# Fitting a nanobody to a Streptomyces STAS domain

How can a binder cover greasy side chains while accommodating the polar groups between them? The target, a STAS domain-containing protein from Streptomyces, poses this problem with a largely helical site where leucines and valines lie among threonine, asparagine and charged residues. The structures and binding effects described here all come from computation, not measurement.

Target sequence: MLLVTHRSDRAVVIALRGEVDLESVEPLRLALDREARQGGVPVVLDLSAVGFADTAMINVLLRARPGLGDRLRLAAPSALVMRLLRVLSLDEVFTIRAGRAACLDV

Starting nanobody (VHH) sequence: QVQLQESGGGLVQPGGSLRLSCAASGFTFSGEAMYWVRQAPEKGLEWVSVISYDGDFTYYADSVKGRFTVSRDNAKNTLYLQMNSLKPEDAAQYYCAKVEFSSPTHVELVRGQGTQVTVSS

A model of the two together, with the target as the first chain:
Amino acid sequence: MLLVTHRSDRAVVIALRGEVDLESVEPLRLALDREARQGGVPVVLDLSAVGFADTAMINVLLRARPGLGDRLRLAAPSALVMRLLRVLSLDEVFTIRAGRAACLDV
Amino acid sequence: QVQLQESGGGLVQPGGSLRLSCAASGFTFSGEAMYWVRQAPEKGLEWVSVISYDGDFTYYADSVKGRFTVSRDNAKNTLYLQMNSLKPEDAAQYYCAKVEFSSPTHVELVRGQGTQVTVSS
């Protein structure tokens, strides 16, 4: 799993690539923890290049919600990631949009 | 194969408590995150709680935070939900659940038959 962070004065964009599972999820957990401590701007998690994710990613996202609240926004989840969220009835728990720009219009 | 059996439901008064149990078999329970979900009549499925495979992380729906506690005993292959300060809106069929990947591109929620929680004065 590859993680790249882009910072601006309006948002933080965390872009992921590859597969997010128990073996690969720790960099994401650390990145979200750091942003919870920084405060202020939206944190957009770009999932457009995530081909597979399991419940390890879901748990990290849920762990991040107390610190980030409505700052955390999910951009462009794949059909599999959307299905994972929907089977757990979490699709209305997170802010989910078709792309990064739509996450900033919330 | 995967078997989940919920128990411990019943009738309680508002403000009462119940402890639900879920016996699991047919999979490596200690390798799986586990979920509680519920369904009231004529409503969709509502997520209630999650616990990580080792129990180190728990999280709750806003509607139950501070009143419900999820736990697990991996030696007994059992998941628990302690429900305190029950409200009429908590009345539902409660299910323990796991995520099952039937292929690299297909995911399903597997749950048991459920146990009924009824809250009435």

Residues are numbered sequentially along each chain, not by an antibody scheme. Each variant is made from the best design so far, called the template, and compared with it. Replacements are always in the binder.

## The CDR2 aromatics and the CDR3 flank

Binder Phe57 in CDR2 rests against target Asn59 and Arg63, while Leu109 in CDR3 meets target Val87. Is isoleucine in place of Phe57, with tyrosine in place of Leu109, an upgrade?

Result: No, a large predicted downgrade. No reliable bound arrangement emerges, and the effects of the two replacements cannot be separated.

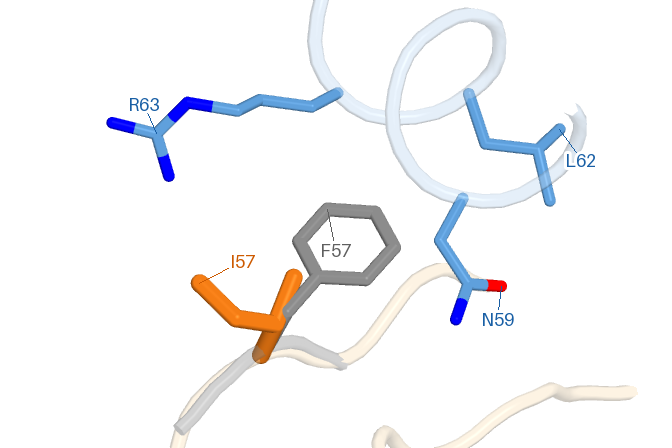
Isoleucine in place of Phe57, overlaid on the template's pose, with the old side chain gray, the new one orange and target Asn59, Leu62 and Arg63 blue. Dashes in these pictures mark polar contacts in a single prediction; the text follows the consensus of the predictions, so the two can differ.

Also in CDR2, Tyr53 touches target Leu22, and Tyr59 lies against target Leu62 and Pro66. Does leucine in place of Tyr53, with arginine in place of Tyr59, render the binder less effective?

Result: Yes, far less effective in the prediction, with no dependable placement. Losing aromatic packing is a plausible cause, at either position or both.

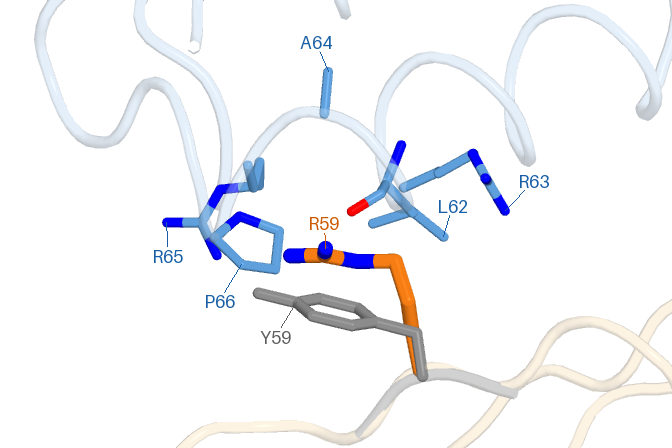
Arginine in place of Tyr59, overlaid on the template's pose near target Leu62, Arg65 and Pro66.

## CDR1 and CDR3 at the leucine-rich patch

Tyr35 in CDR1 contacts target Thr55 and Leu88. In CDR3, Phe101 meets target Phe52, Asp54 and Leu80, and Val107 sits against target Leu80, Arg83 and Leu84. If the binder carried glutamine in place of Tyr35, tyrosine in place of Phe101 and tryptophan in place of Val107, would binding get stronger?

Result: No, it is predicted to weaken sharply instead. The new contacts are uncertain, and any of these changes in size or polarity could be responsible.

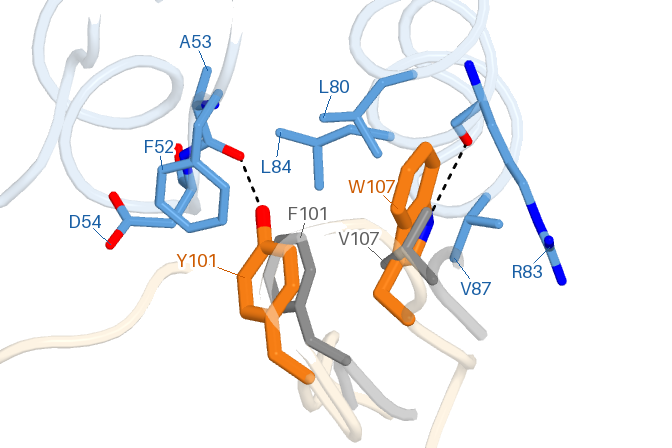
Tryptophan in place of Val107 and tyrosine in place of Phe101, with target Phe52, Asp54, Leu80, Arg83 and Leu84.

Besides its packing, binder Val107 makes a backbone hydrogen bond with target Arg83. How would you characterise the impact of alanine in place of Val107 on the bound state?

Result: The modelled bound state is greatly destabilised, and its geometry becomes unreliable. Alanine is probably too small to fill the space beside target Leu80 and Leu84.

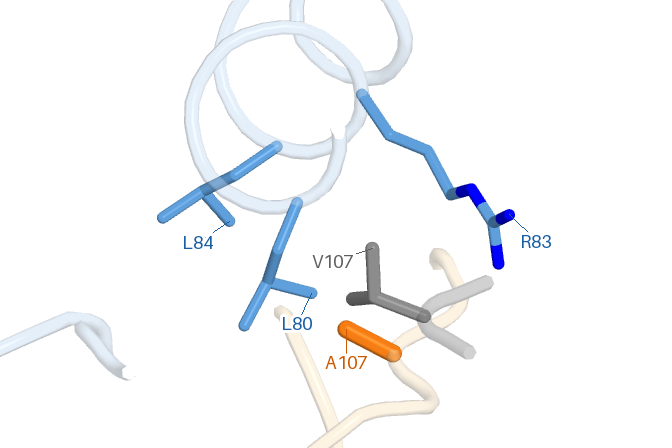
Alanine in place of Val107, with target Leu80, Arg83 and Leu84.

What would you expect leucine in place of Val107, at that same contact with target Leu80, Arg83 and Leu84, to do to binding strength?

Result: Probably nothing, by the prediction, so valine stays. Leucine keeps those contacts and reaches target Val87, but binder Phe101 loses target Leu80. The gain and loss may cancel.

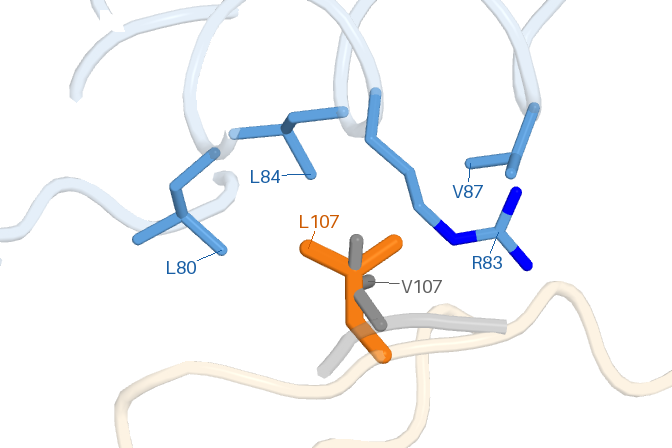
Leucine in place of Val107, with target Leu80, Arg83, Leu84 and Val87.

Binder Tyr35 lies against target Thr55 and Leu88. Is leucine in place of Tyr35 an upgrade?

Result: No, a predicted downgrade, with no trustworthy pose. Hydrophobic character alone seems insufficient here, and the ring's reach or shape may matter.

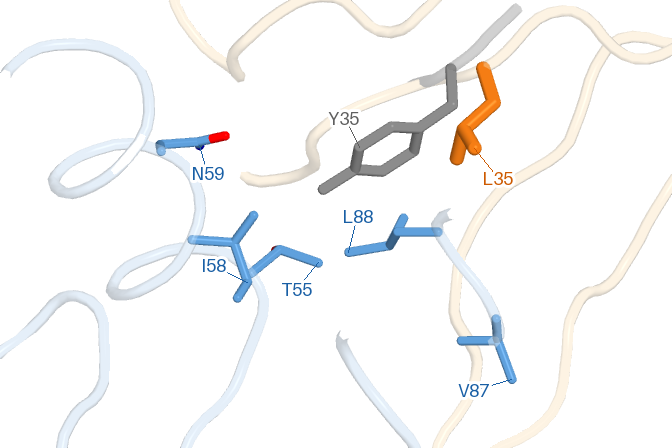
Leucine in place of Tyr35, with target Thr55, Ile58 and Leu88.

## Around target Thr55 and Asn59

Ser52 in CDR2 has no steady contact with the target. Does glutamate in place of Ser52 render the binder less effective?

Result: No, it is predicted to be more effective, and Glu52 enters the template. It packs against target Asn59 and hydrogen-bonds to it, while binder Tyr59 gains contact with target Arg65. The longer side chain likely spans a gap that serine cannot.

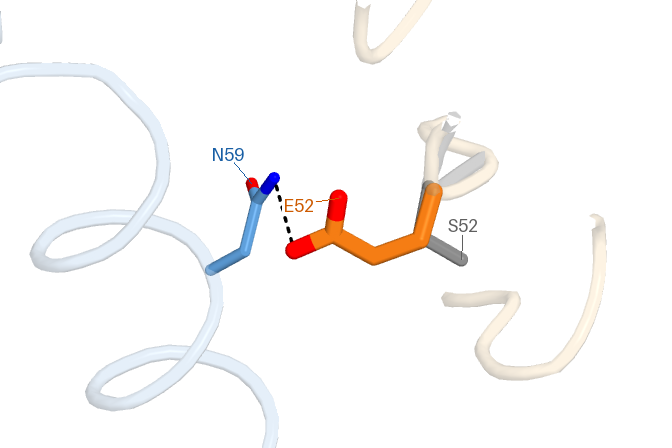
Glutamate in place of Ser52, with target Asn59.

Binder Tyr53 leans on target Leu22. If the binder carried phenylalanine in place of Tyr53, would binding get stronger?

Result: No, predicted binding stays about the same, and the template keeps tyrosine. Phenylalanine also meets target Leu22, suggesting that the hydroxyl contributes little.

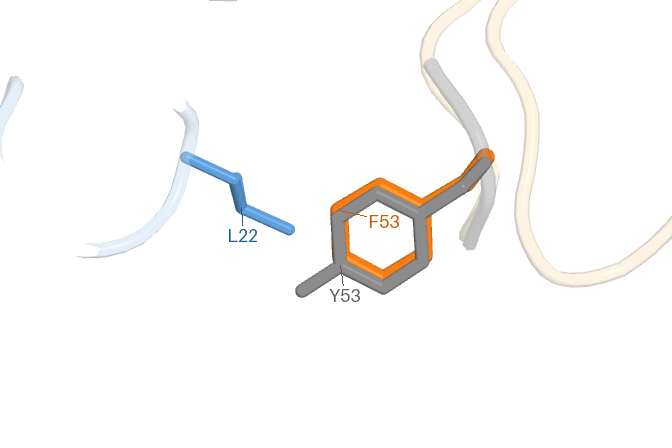
Phenylalanine in place of Tyr53, with target Leu22.

Ala33 in CDR1 only grazes target Thr55 and Asn59. How would you characterise the impact of aspartate in place of Ala33 on the bound state?

Result: The modelled bound state is stabilised, and Asp33 is carried forward. It hydrogen-bonds to both target residues, and binder Glu52 gains a salt bridge with target Arg63. Giving these polar groups partners probably explains the benefit.

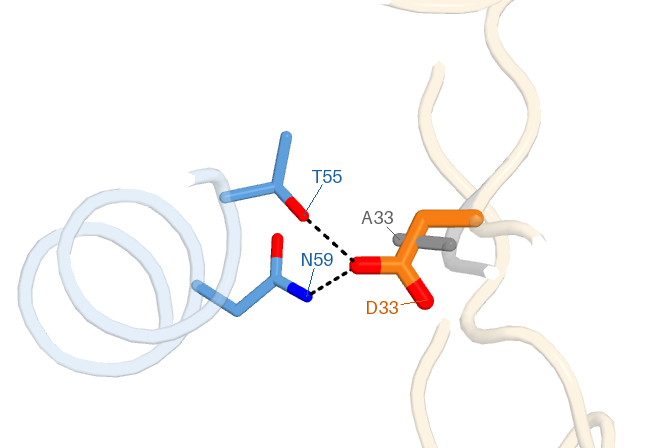
Aspartate in place of Ala33, with target Thr55 and Asn59.

## Along CDR3 and across to CDR2

Binder Phe57 now contacts target Asn59, Leu62 and Arg63. In CDR3, Val99 nestles against target Thr55, Leu84 and Leu88, while His106 has no regular partner. What would you expect leucine in place of Phe57, glutamine in place of Val99 and proline in place of His106 to do to binding?

Result: Probably weaken it greatly, and the prediction yields no convincing complex. A lost ring, a polar amide among leucines or a constrained loop could each contribute.

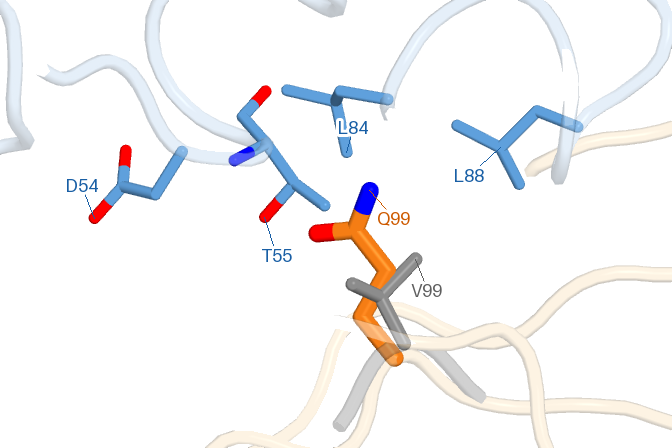
Glutamine in place of Val99, overlaid on the template's pose near target Thr55, Leu84 and Leu88.

In this template, Tyr53 has no steady target contact. In CDR3, Pro104 brushes target Phe52 and Leu80, and Glu108 skims target Val87. Is the combination of phenylalanine in place of Tyr53, arginine in place of Pro104 and threonine in place of Glu108 an upgrade?

Result: Yes, a predicted upgrade, and all three join the template. Arg104 forms a salt bridge with target Glu19 and lies against target Phe52. Phe53 only grazes target Leu22, Thr108 lightly touches target Arg83 and Val87, and binder Tyr59 loses a hydrogen bond to target Arg65. Arginine makes the clearest new contacts, but this variant does not isolate its effect.

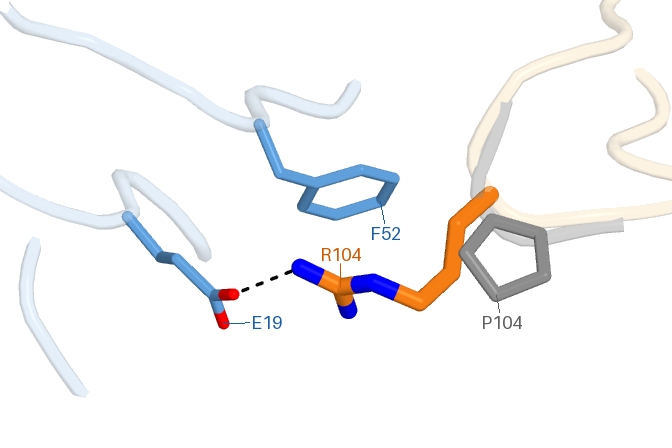
Arginine in place of Pro104, with target Glu19 and Phe52.

Binder Thr108 makes only glancing contact with target Arg83 and Val87. Does serine in place of Thr108 render the binder less effective?

Result: No; it is computed to be about equally effective, and threonine stays. Serine still brushes target Val87, so the missing methyl group appears unimportant.

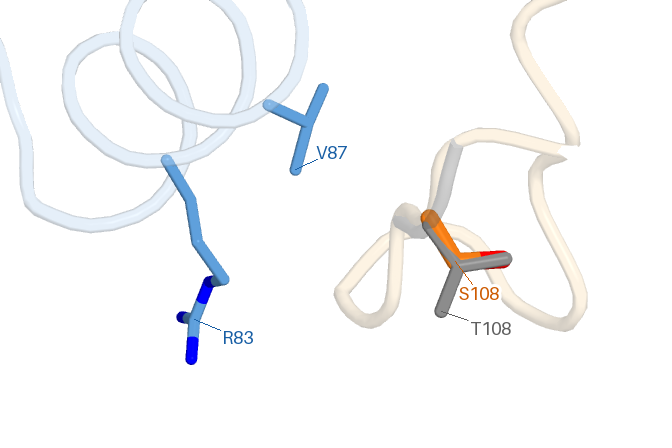
Serine in place of Thr108, with target Arg83 and Val87.

Binder His106 lacks a consistent target partner. If the binder carried aspartate in place of His106, would binding get stronger?

Result: No, it is expected to stay about the same, so histidine remains. Aspartate finds no partner either, which may be why its charge matters little.

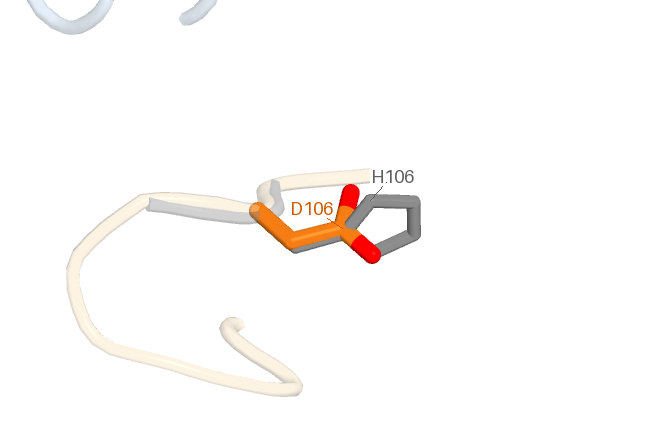
Aspartate in place of His106, with no target residue close enough to draw.

## The CDR1 loop

Binder Asp33 hydrogen-bonds to target Thr55 and Asn59. How would you characterise the impact of leucine in place of Asp33 on the bound state?

Result: The modelled bound state is destabilised, and aspartate stays. Leucine touches the same residues, but its side chain cannot hydrogen-bond. Packing shifts elsewhere, with both gains and losses, and binder Asp62 loses a salt bridge with target Arg65. Since alanine also trails aspartate, polar pairing seems more useful here than filling space.

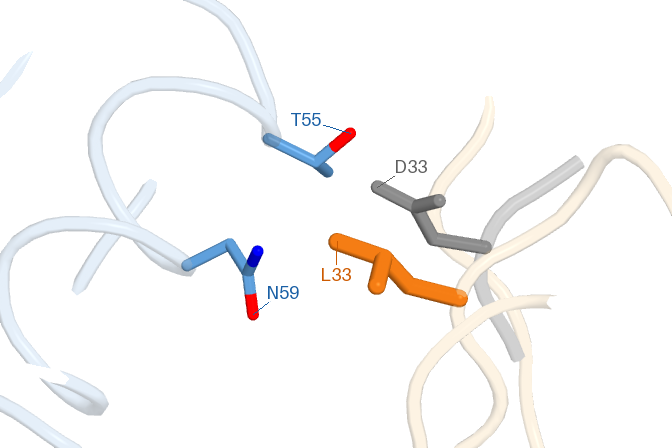
Leucine in place of Asp33, with target Thr55 and Asn59.

Neither Gly31 nor Glu32 of the binder touches the target steadily. What would you expect serine in place of Gly31, with tyrosine in place of Glu32, to do to binding?

Result: Probably strengthen it, according to the prediction, and both are carried forward. Neither new residue makes a steady target contact. Binder Tyr59 trades target Arg65 for Asn59 and Arg63, binder Phe57 loses target Leu62, and binder Glu52 loses its salt bridge with target Arg63. These shifts do not clearly explain the gain.

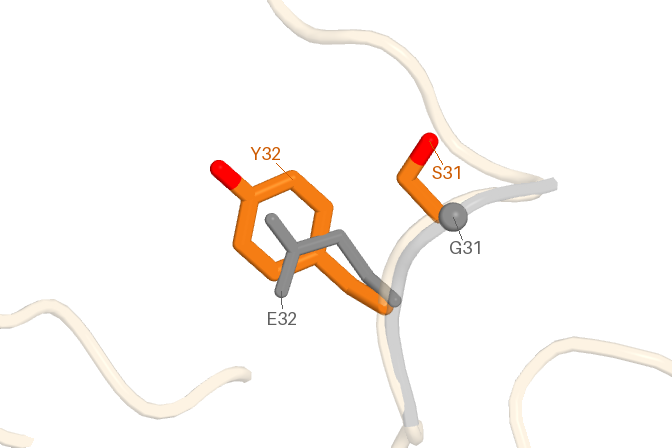
Serine in place of Gly31 and tyrosine in place of Glu32, with no target residue close enough to draw.

## The base and middle of CDR3

Binder Val99 contacts target Thr55, Leu84 and Leu88, whereas Thr108 just reaches target Arg83 and Val87. Is threonine in place of Val99, with tryptophan in place of Thr108, an upgrade?

Result: No, a large predicted downgrade. Thr99 retains only target Leu88, and Trp108 still merely grazes the same neighbours. A hydroxyl in the hydrophobic patch may be costly, though tryptophan's bulk cannot be ruled out.

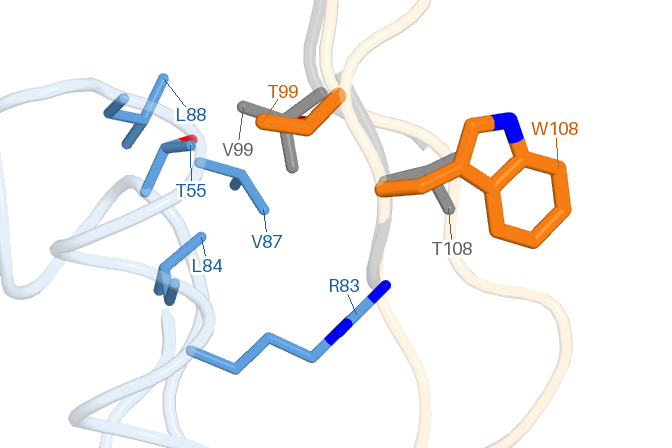
Threonine in place of Val99 and tryptophan in place of Thr108, with target Thr55, Arg83, Leu84, Val87 and Leu88.

Binder Arg104 pairs with target Glu19 and rests on target Phe52. Does asparagine in place of Arg104 render the binder less effective?

Result: Yes, far less effective by prediction, so arginine stays. Asparagine loses both interactions and only brushes target Leu80, while contacts rearrange around CDR2 and the framework. This single replacement supports the inference that arginine's length and positive charge matter.

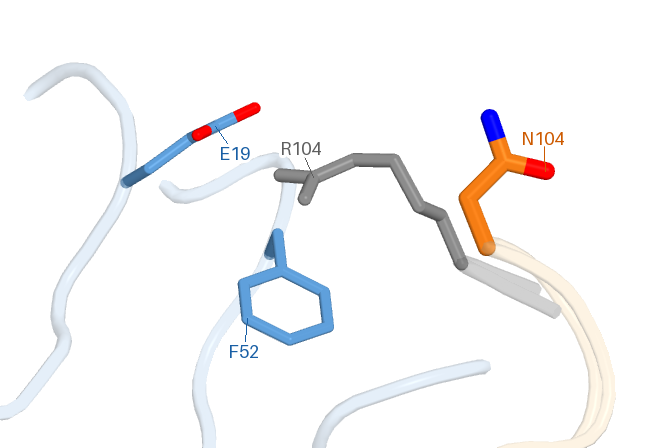
Asparagine in place of Arg104, with target Glu19 and Phe52.

Binder His106 now lightly touches target Leu80. If this template carried aspartate in place of His106, would binding get stronger?

Result: No, computed binding stays about the same, and histidine is retained. Aspartate makes a similarly faint contact, consistent with a peripheral position.

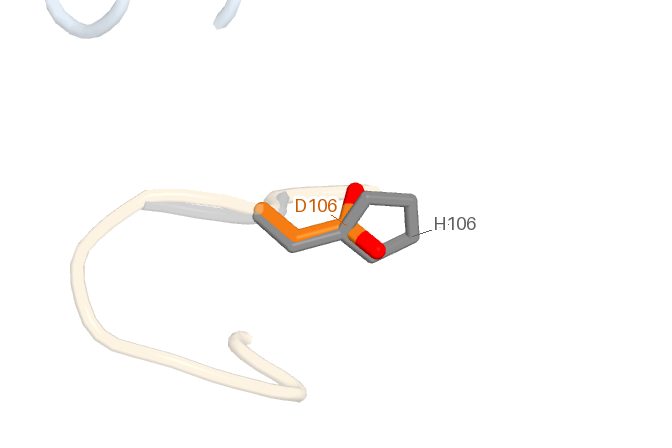
Aspartate in place of His106, with no target residue near enough to be shown.

## The whole interface

The best design carries serine in place of Gly31, tyrosine in place of Glu32, aspartate in place of Ala33, glutamate in place of Ser52, phenylalanine in place of Tyr53, arginine in place of Pro104 and threonine in place of Glu108. Its predicted binding is far better than the starting design's, and its interface is modelled with confidence.

Final sequence: QVQLQESGGGLVQPGGSLRLSCAASGFTFSSYDMYWVRQAPEKGLEWVSVIEFDGDFTYYADSVKGRFTVSRDNAKNTLYLQMNSLKPEDAAQYYCAKVEFSSRTHVTLVRGQGTQVTVSS

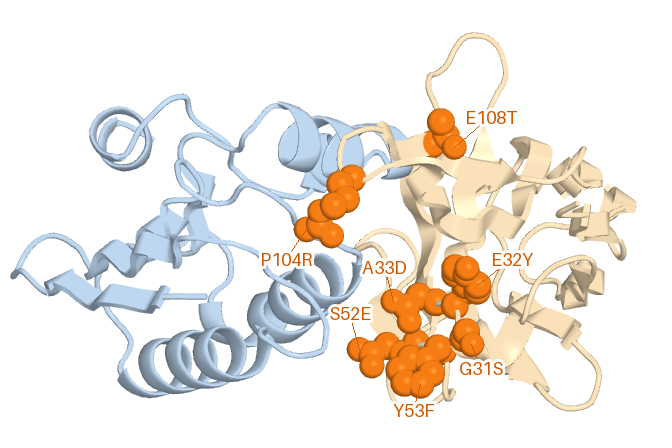
The final complex, with the target pale blue, the binder pale orange and side chains that differ from the start as orange spheres.

What does this target want from a binder? The predictions favor a closely fitted hydrophobic core: binder Tyr35 and Val99 against target Thr55 and Leu88, and valine or leucine at binder position 107 against target Leu80, Arg83 and Leu84. Binder Phe57, Tyr59, Phe101 and Leu109 extend the packing, though none is replaced alone. The unvaried framework contributes too, with Trp47 against target Leu62 and Leu90, Leu45 making a backbone hydrogen bond to target Ser89, and Asp62 pairing with target Arg65.

Around that core, they favor matched polar partners: binder Asp33 for target Thr55 and Asn59, binder Glu52 beside target Asn59, and binder Arg104 reaching target Glu19 and Phe52. Binder Ser31 and Tyr32 help as a pair, for unclear reasons, while positions 53, 106 and 108 tolerate the single replacements tried.

The predictions argue against alanine at binder position 107, leucine at 33 or 35, and asparagine at 104. Polar residues at 99 and aliphatic ones at 57 also warrant caution, although that evidence comes only from combined replacements.